# Mutations in an antibody Fv modelled against a cyanobacterial MpsC domain protein

The target is a Na+-translocating membrane potential-generating system MpsC domain-containing protein from Cyanophyceae. Its site combines helical surfaces, bearing both charged and hydrophobic side chains, with an adjoining loop and strand.

Target sequence: MEKQLYNLHPLKAPIENEVRRLFKIALGYELCQVECRVLESFDIVINVERRYSATESFLLQQCQPELAYDIGLTINQTLKGKLALSLIREFDLGVVEISLLEPATPRNFGLFVLIDRQPAKLSYLAGSK

Starting Fv: VH: EVQLQESGPSLVKPSQTLSLTCSVTGDSSRYRLWSWIRKFPGNKLEYMGYIVYNGDYDYHPSLKSRISITRDTSKNQYYLQLNSVTTEDTATYYCARGTNFYWGQGTSVTVSS VL: DIVLTQSPATLSVTPGDSVSLSCRASQSIDNYLHWYQQKSHESPRLLIKYASQLMSGIPSRFSGSGSGTDFTLSINSVETEDFGMYFCQQSSDDLYTFGGGTKLEIK

Here is the predicted structure of the unmutated complex.
Amino acid sequence: MEKQLYNLHPLKAPIENEVRRLFKIALGYELCQVECRVLESFDIVINVERRYSATESFLLQQCQPELAYDIGLTINQTLKGKLALSLIREFDLGVVEISLLEPATPRNFGLFVLIDRQPAKLSYLAGSK
Amino acid sequence: EVQLQESGPSLVKPSQTLSLTCSVTGDSSRYRLWSWIRKFPGNKLEYMGYIVYNGDYDYHPSLKSRISITRDTSKNQYYLQLNSVTTEDTATYYCARGTNFYWGQGTSVTVSS
Amino acid sequence: DIVLTQSPATLSVTPGDSVSLSCRASQSIDNYLHWYQQKSHESPRLLIKYASQLMSGIPSRFSGSGSGTDFTLSINSVETEDFGMYFCQQSSDDLYTFGGGTKLEIK
């Protein structure tokens, strides 16, 4: 039982696939790259590289890069919420919250998934971002 | 270890409301999702719906008009209500954490006059 | 709705035999297919997630394969404790569905 709770490596590829699925539904195309890493704390880091959505591309073509940027961040925030549900539902993960890691752009960003853990493990992680 | 146990009546009359309780014990994080699944005579399984720790929920479209899944986080209990039952609702009812990770023992419910 | 068709409906075998159970989806579900065992008087038990990932505590004689629409659960050298019902389930869309089951019984 204890080893099952601490062994998240079999979930790496399934989590990456779920991220691709959610973004494909939202954007209409496959992500360029998704990498999931399980930390020693069992918290999860997900690195994403994606293409511009059609809306972002149009706004860039219309010389409105600030609006394109804002829309891109809004897209990522919405999908972050949907990802939290998927991680709980599909993988039985105790997701406390998901944070965007800095620095980030709409096309290249990291997600930190905080997993419900003992306080000692959380304290160990505080210095290793 | 987390354990789930369903409780409620084993016999319900047609047109009444079926009410079941899922009690969760053991080392369980509140940051989870809880499902109800039922198994009909003849071994057909149906996923009924879920509730998330934050109150979000969703239901099988065929049940949406008469199902309610709720929770009491202070008691670590999750509830199923199914209104206007018919004999076709006769089944074994299970609660589960997530969609499929830890199942309760199941409770048999017969809908009969 | 994604329909899962399991075959055969019943499979009669002698302990020691190796068997394969089939689950076919009405549309592509990638690897979003999961396998359960349910013995008499017990609740369902998850054996395999995502077509091929064996759950912890499940004997290594169980394995899964497939992607897209065709999936197989294999049991190498069936033991007496393996008899019971086997179900597949998909999570490719929000409306989760189950197959009709395969009964594995002693010959």
């Amino acid at each position: 039982m204890e080893k099952q709770l601490y062994n998240l490596h079999p979930l790496k590829a399934p989590i990456e696939n779920e991220v691709r699925r959610l973004f494909k539904i939202a954007l209409g195309y496959e992500l360029c790259q998704v990498e999931c890493r399980v930390l020693e704390s069992f918290d999860i880091v997900i690195n994403v590289e994606r293409r511009y959505s059609a809306t972002e591309s149009f706004l860039l073509q219309q010389c409105q890069p600030e609006l394109a940027y804002d829309i891109g961040l809004t897209i990522n925030q919405t999908l972050k919420g949907k990802l939290a549900l998927s991680l709980i539902r599909e993988f039985d993960l105790g997701v406390v919250e998901i944070s965007l890691l800095e620095p980030a752009t709409p096309r290249n960003f990291g997600l930190f998934v905080l997993i419900d853990r003992q306080p000692a493990k959380l304290s160990y992680l505080a210095g290793s971002k | 270890e987390v354990q789930l146990q369903e409780s409620g009546p084993s016999l319900v009359k047609p047109s009444q409301t079926l009410s079941l309780t899922c009690s969760v014990t053991g080392d369980s994080s509140r940051y989870r999702l809880w499902s109800w699944i039922r198994k009909f005579p003849g071994n057909k399984l149906e996923y009924m719906g879920y509730i998330v720790y934050n109150g979000d929920y969703d239901y099988h479209p065929s049940l949406k008009s008469r199902i309610s899944i709720t929770r009491d986080t202070s008691k670590n209990q999750y509830y199923l209500q199914l209104n206007s039952v018919t004999t076709e609702d006769t089944a074994t009812y299970y609660c589960a954490r997530g969609t499929n990770f830890y199942w309760g023992q199941g409770t048999s419910v017969t809908v009969s006059s | 709705d994604i329909v899962l068709t399991q075959s055969p409906a019943t499979l009669s075998v002698t302990p020691g035999d190796s068997v394969s159970l089939s689950c076919r989806a009405s549309q592509s579900i990638d690897n979003y297919l999961h396998w359960y065992q349910q013995k008499s008087h017990e609740s369902p038990r998850l054996l395999i997630k995502y077509a091929s990932q064996l759950m912890s505590g499940i004997p290594s004689r169980f394995s899964g394969s497939g992607s897209g629409t065709d999936f197989t659960l294999s049991i190498n050298s069936v033991e007496t404790e393996d008899f019971g019902m086997y179900f597949c389930q998909q999570s490719s869309d929000d409306l989760y569905t189950f197959g009709g089951g395969t009964k594995l019984e002693i010959k």

Numbering runs sequentially along each chain and follows no antibody scheme. Binder residues are marked heavy or light, and unmarked residues are the target's. All structures and outcomes are computed predictions, untested by experiment.

(1) Consider heavy Y31H, in CDR-H1, where the tyrosine lies against G94, V95, V96 and D116. Relative to the starting Fv, the first working design, predicted affinity is essentially unchanged, and the mutation is not kept. Histidine loses V95 but hydrogen-bonds to D116, and heavy R32 gains packing against L93 and G94, so the changes may cancel.

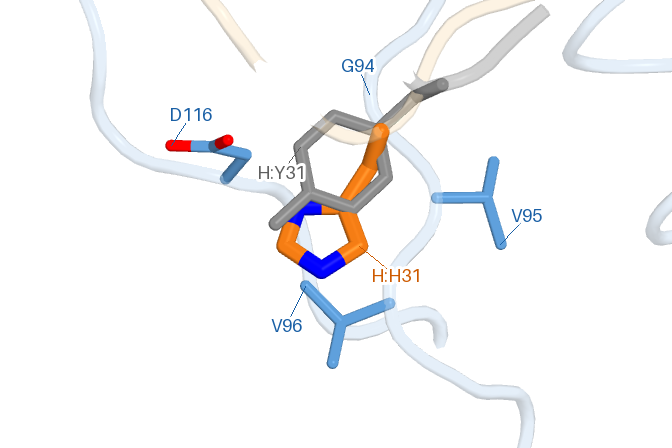
Heavy Y31H beside G94, V95, V96 and D116, with the old side chain gray, the new one orange and target residues blue. In every panel, a dashed line is a polar contact in that particular model; some don't hold up in repeat predictions, and the text doesn't count them.

(2) The mutation is heavy L33K, replacing a CDR-H1 leucine that rests against R89. The modelled hold on the target is far looser, and leucine stays. No reliable pose emerges, but a positive charge beside the arginine is plausibly a poor substitute for nonpolar packing.

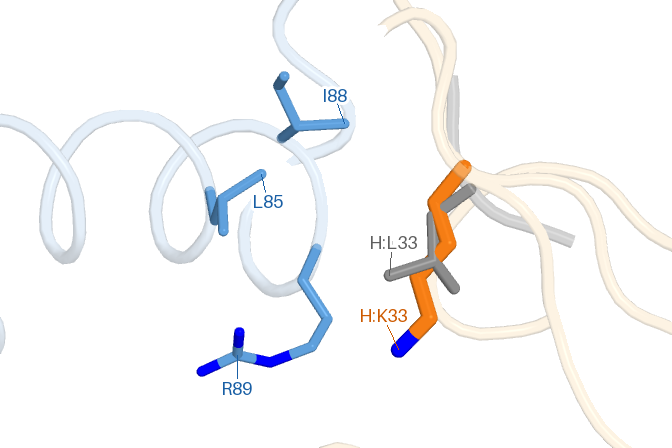
Heavy L33K near L85, I88 and R89.

(3) Heavy T99, in CDR-H3, also lies against R89. Following heavy T99Q, the Fv is expected to bind about as tightly as the working design, which stands. Glutamine keeps that packing, and a main-chain hydrogen bond with R89 forms as the pose shifts. The contacts do not explain why this brings no gain.

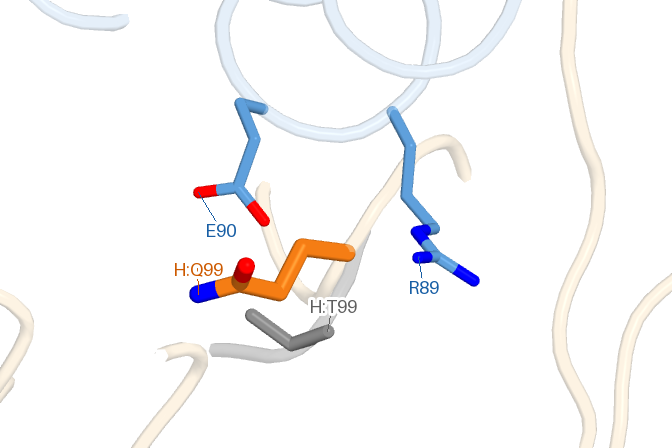
Heavy T99Q beside R89 and E90.

(4) This design combines heavy V52S and F101Y with light D30G and M55E. Heavy F101 contacts E90, F91 and D92, heavy V52 grazes L85, and neither light residue makes steady contact. Due to these mutations, the predicted interaction is undermined, and none is kept. Heavy Y101 no longer meets E90, light K49 loses its hydrogen bond to the E90 backbone, and heavy T99 leaves R89. Loosening around this helix end may be responsible, though no single mutation can be blamed.

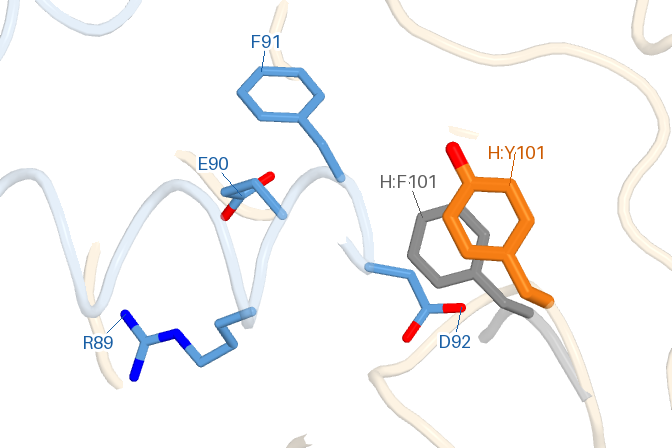
Heavy F101Y among R89, E90, F91 and D92.

(5) Consider heavy Y53R and R97E with light D30L and Y50H. Heavy Y53 touches I88, heavy R97 forms a salt bridge with D92, and light D30 has no steady partner. Light Y50 contacts P14 and F91 and hydrogen-bonds to E90. Computed affinity falls far below that of the working design, and the set is dropped. No dependable pose results. Glutamate facing D92 could cause repulsion, but its effect is not isolated.

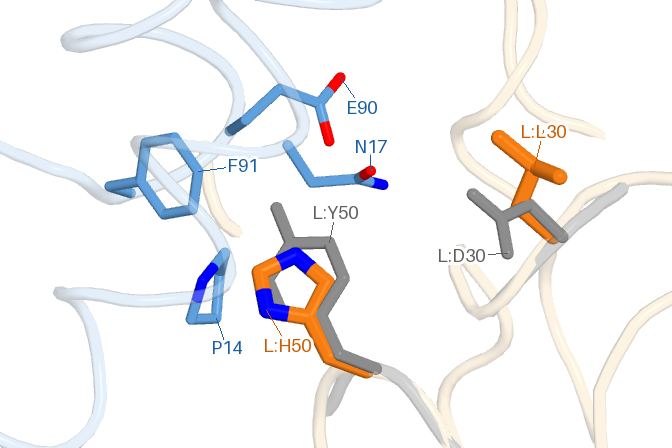
Light Y50H and D30L, overlaid on the earlier pose, with P14, N17, E90 and F91.

(6) The mutation is heavy R32P, at a CDR-H1 arginine salt-bridged to D92. The predicted hold is much looser, so arginine remains. The complex cannot be placed with confidence. Proline removes the charge and restricts the backbone, and either could matter.

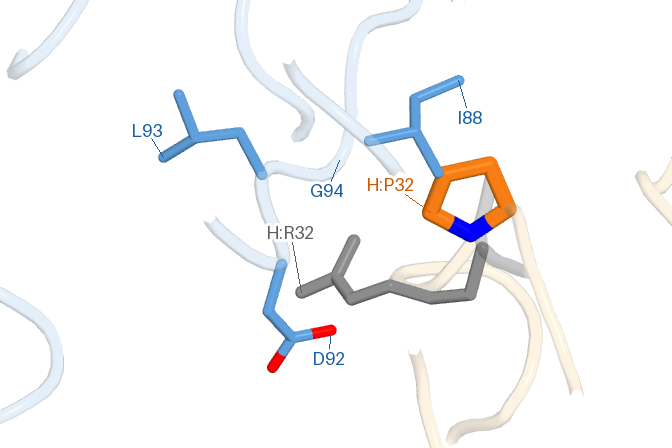
Heavy R32P, overlaid on the earlier pose, with I88, D92, L93 and G94.

(7) Heavy L33 contacts R89 and light S56 contacts Q4, while heavy Y50 skims L85 and R89 and light S92 skims R21. Following heavy L33P and Y50W with light S56A and S92F, the Fv is predicted to bind far less tightly, and the working design stands. The pose is uncertain, so distortion of CDR-H1 by proline is only one possibility.

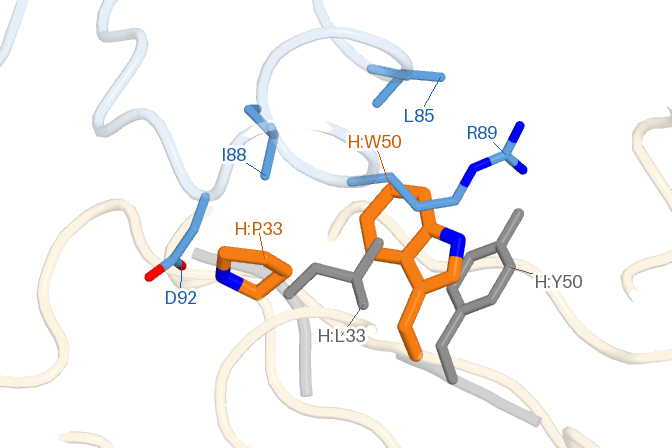
Heavy L33P and Y50W near L85, I88, R89 and D92.

(8) This design carries heavy L33F, R97L, T99E and Y102G. Heavy L33 and T99 rest on R89, while heavy R97 pairs with D92, which heavy Y102 only brushes. Due to these mutations, the modelled interaction is severely undermined, and all are discarded. No trustworthy pose is available, but removing a positive charge and adding a negative one probably suits the acidic E90 and D92 poorly.

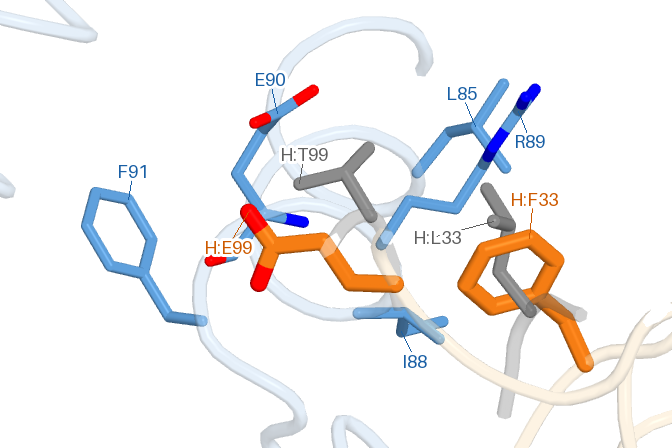
Heavy L33F and T99E with L85, I88, R89, E90 and F91.

(9) Consider light D30T, S56N, S91Y and Y96V. In CDR-L3, light S91 hydrogen-bonds to E90, and light Y96 to both R89 and E90. Light S56 touches Q4, and light D30 has no steady contact. Predicted affinity is lowered, and the set is not kept. Light Y91 merely rests against E90, the other new residues make no steady contact, and light D94 loses its salt bridge to R89. The loss of these polar links is the likely cost.

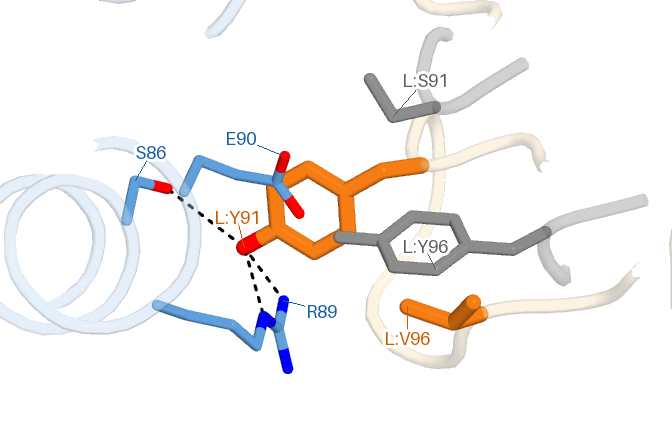
Light S91Y and Y96V beside S86, R89 and E90.

(10) The mutations are heavy Y50V and light Y50V, D94E and Y96T. Heavy Y50 grazes L85 and R89, light Y50 meets P14, E90 and F91, light D94 pairs with R89, and light Y96 bonds to R89 and E90. The computed hold is far looser, and the working design is retained. No clear pose forms. Replacing the tyrosines with short side chains may leave R89 and E90 poorly enclosed.

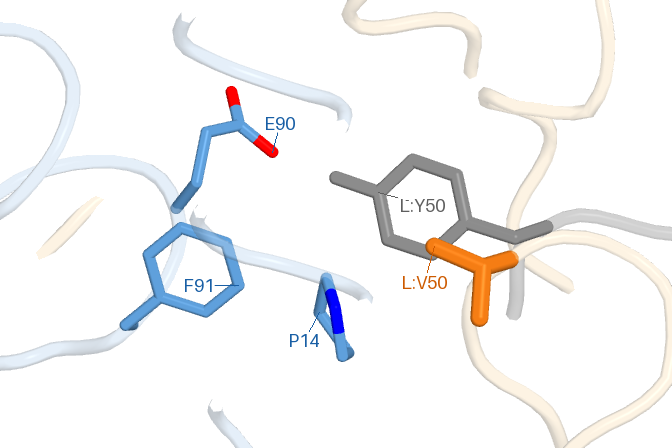
Light Y50V with P14, E90 and F91.

(11) Heavy S29, in CDR-H1, hydrogen-bonds to D116. Following heavy S29Y, the Fv is expected to bind about as tightly as before, and serine stays. Tyrosine finds no steady partner and heavy T99 loses contact with R89, suggesting that neither lost contact is essential.

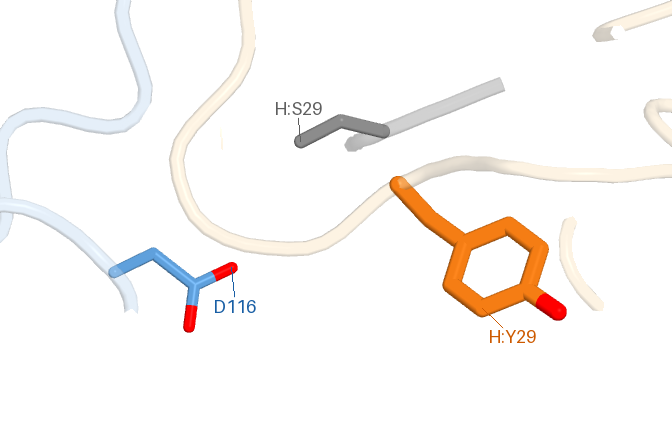
Heavy S29Y near D116.

(12) Light S92I replaces a CDR-L3 serine that only brushes R21. The predicted interaction is undisturbed by this mutation, which is not adopted. Isoleucine also scarcely reaches R21, so its extra nonpolar surface apparently goes unused.

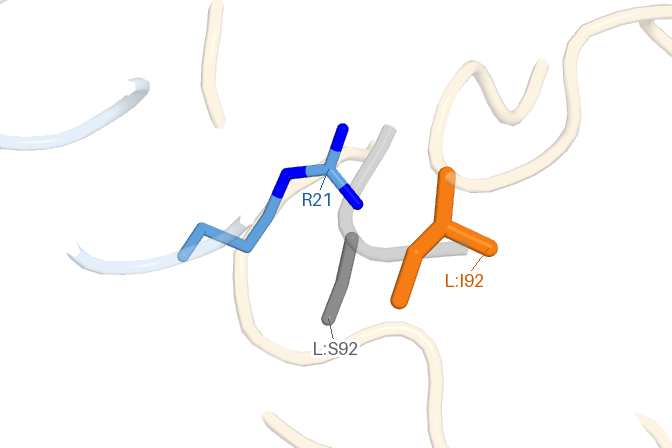
Light S92I beside R21.

(13) Consider light Y50H alone, at the CDR-L2 tyrosine that contacts P14 and F91 and hydrogen-bonds to E90. Predicted affinity is raised, and this becomes the working design. Histidine keeps the E90 bond and F91 contact but leaves P14. Light Y32 gains packing against E90, while light Y96 loses its bond to that residue. The smaller ring may let its neighbours settle differently around E90, although the contacts show no clear net gain.

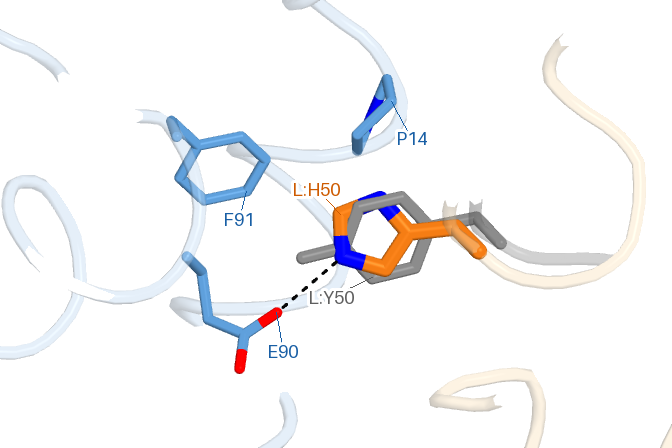
Light Y50H with P14, E90 and F91.

(14) The mutations are heavy G98A and light Y32F, H50Y and S92Y, with light H50Y reversing the preceding change. Heavy G98 grazes D92 and light S92 grazes R21. Light Y32, in CDR-L1, hydrogen-bonds to E18 and R21 and touches E90, and light H50 engages E90 and F91. The modelled hold is tighter, and all four are carried forward.

In a shifted pose, heavy A98 fits against R89 and D92, and light F32 against N17, E18 and R21. Light Y50 contacts P14 and F91 and now bonds to E18. Light Y92 covers R21 and I25 and makes a backbone hydrogen bond to R21. Heavy Y47 gains a hydrogen bond to R89 and light D30 a salt bridge to K24, while some contacts lapse, including the bond from light S91 to E90. Broader packing across the helices may explain the gain, but no mutation can be credited alone.

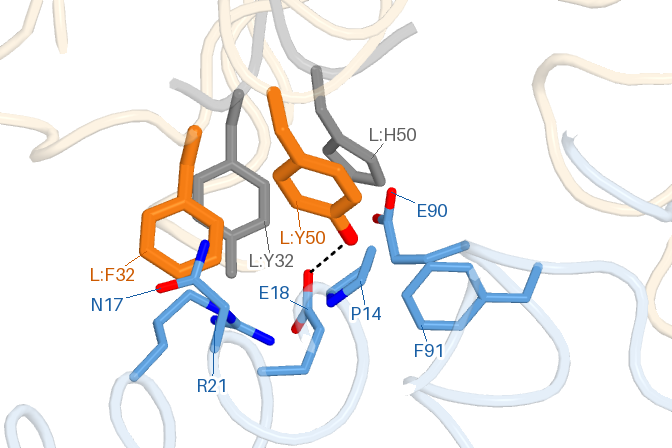
Light H50Y and Y32F with P14, N17, E18, R21, E90 and F91.

(15) Heavy S29 now lacks steady contact, heavy L33 meets R89, heavy A98 meets R89 and D92, and light F32 lies along N17, E18 and R21. Following heavy S29R, L33N and A98N with light F32Y, the Fv is predicted to bind far less tightly, and the set is dropped. Heavy R29 reaches Q118 and light Y32 hydrogen-bonds to E18. Both asparagines touch R89, but heavy N98 loses D92, and packing lapses between heavy Y47 and R89 and between heavy F101 and E90. Burying polar amides in place of nonpolar groups may cost more than the added bonds return.

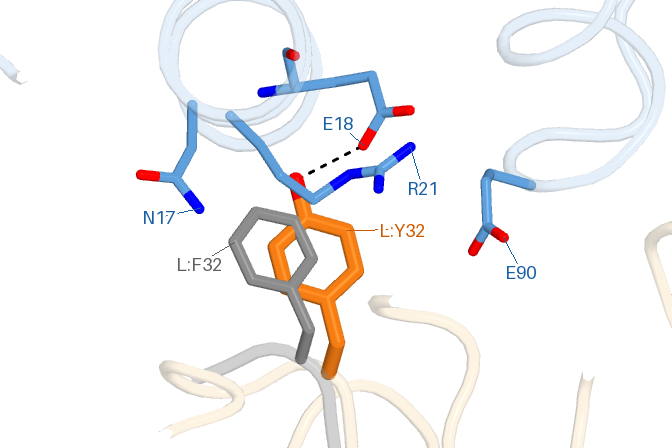
Light F32Y beside N17, E18, R21 and E90.

(16) This design combines heavy V52M and F101Y with light Y92H and D94L. Heavy V52 skims L85 and I88, heavy F101 contacts E90, F91 and D92, light Y92 covers R21 and I25, and light D94 now forms a salt bridge with R21. Due to these mutations, the computed interaction is strongly undermined, and none is kept. Heavy M52 settles against L85, and heavy Y101 trades E90 packing for a bond to its backbone. Light H92 and L94 retain only backbone hydrogen bonds. Lost side-chain contacts around R21 plausibly contribute, though the effects cannot be separated.

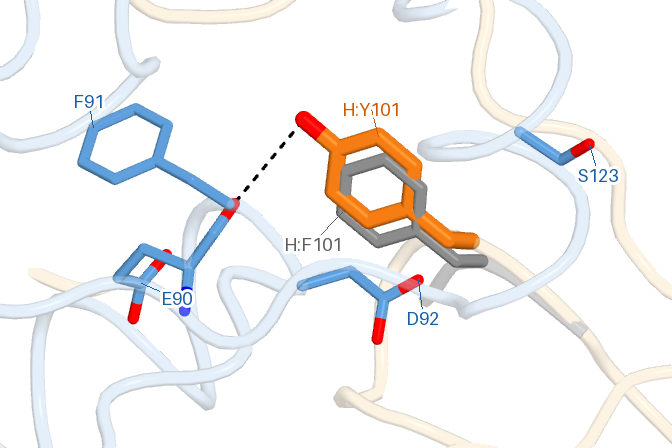
Heavy F101Y with E90, F91, D92 and S123.

Design 14 is the best overall, with predicted binding far better than that of the starting Fv. Its net mutations are heavy G98A, light Y32F and light S92Y.

Final Fv: VH: EVQLQESGPSLVKPSQTLSLTCSVTGDSSRYRLWSWIRKFPGNKLEYMGYIVYNGDYDYHPSLKSRISITRDTSKNQYYLQLNSVTTEDTATYYCARATNFYWGQGTSVTVSS VL: DIVLTQSPATLSVTPGDSVSLSCRASQSIDNFLHWYQQKSHESPRLLIKYASQLMSGIPSRFSGSGSGTDFTLSINSVETEDFGMYFCQQSYDDLYTFGGGTKLEIK

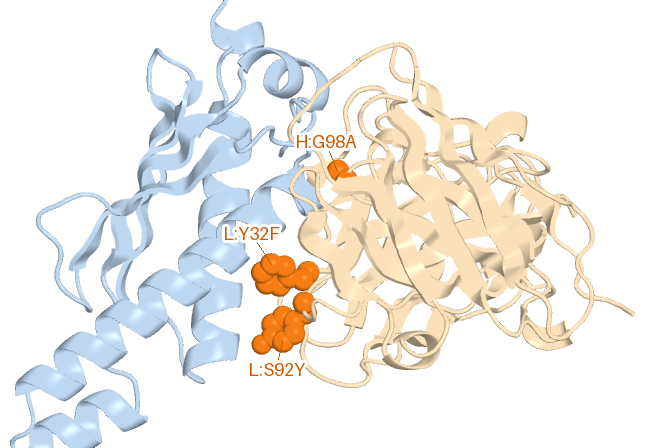
The final complex, with the target pale blue, the binder pale orange and side chains that differ from the start as orange spheres.

The predictions favor a binder that encloses R89 through D92. Heavy R32 and R97 supply positive charge for D92, heavy L33, A98 and F101 supply nonpolar packing, and heavy Y47, light K49 and light Y96 provide polar partners for R89 or E90. Along P14 to I25, the favored design places aromatic rings at light 32, 50 and 92, with acidic light D30 and D94 facing K24 and R21. Histidine at light 50 is also favored in the starting background.

Heavy 29, 31 and 99 each tolerate the substitution tested alone, without predicted benefit. The clearest changes to avoid are lysine at heavy 33 and proline at heavy 32. With less certainty, because the mutations come in groups, the predictions also disfavor removing the charge of heavy R97 or light D94, shrinking light Y96, and placing tyrosine at heavy 101.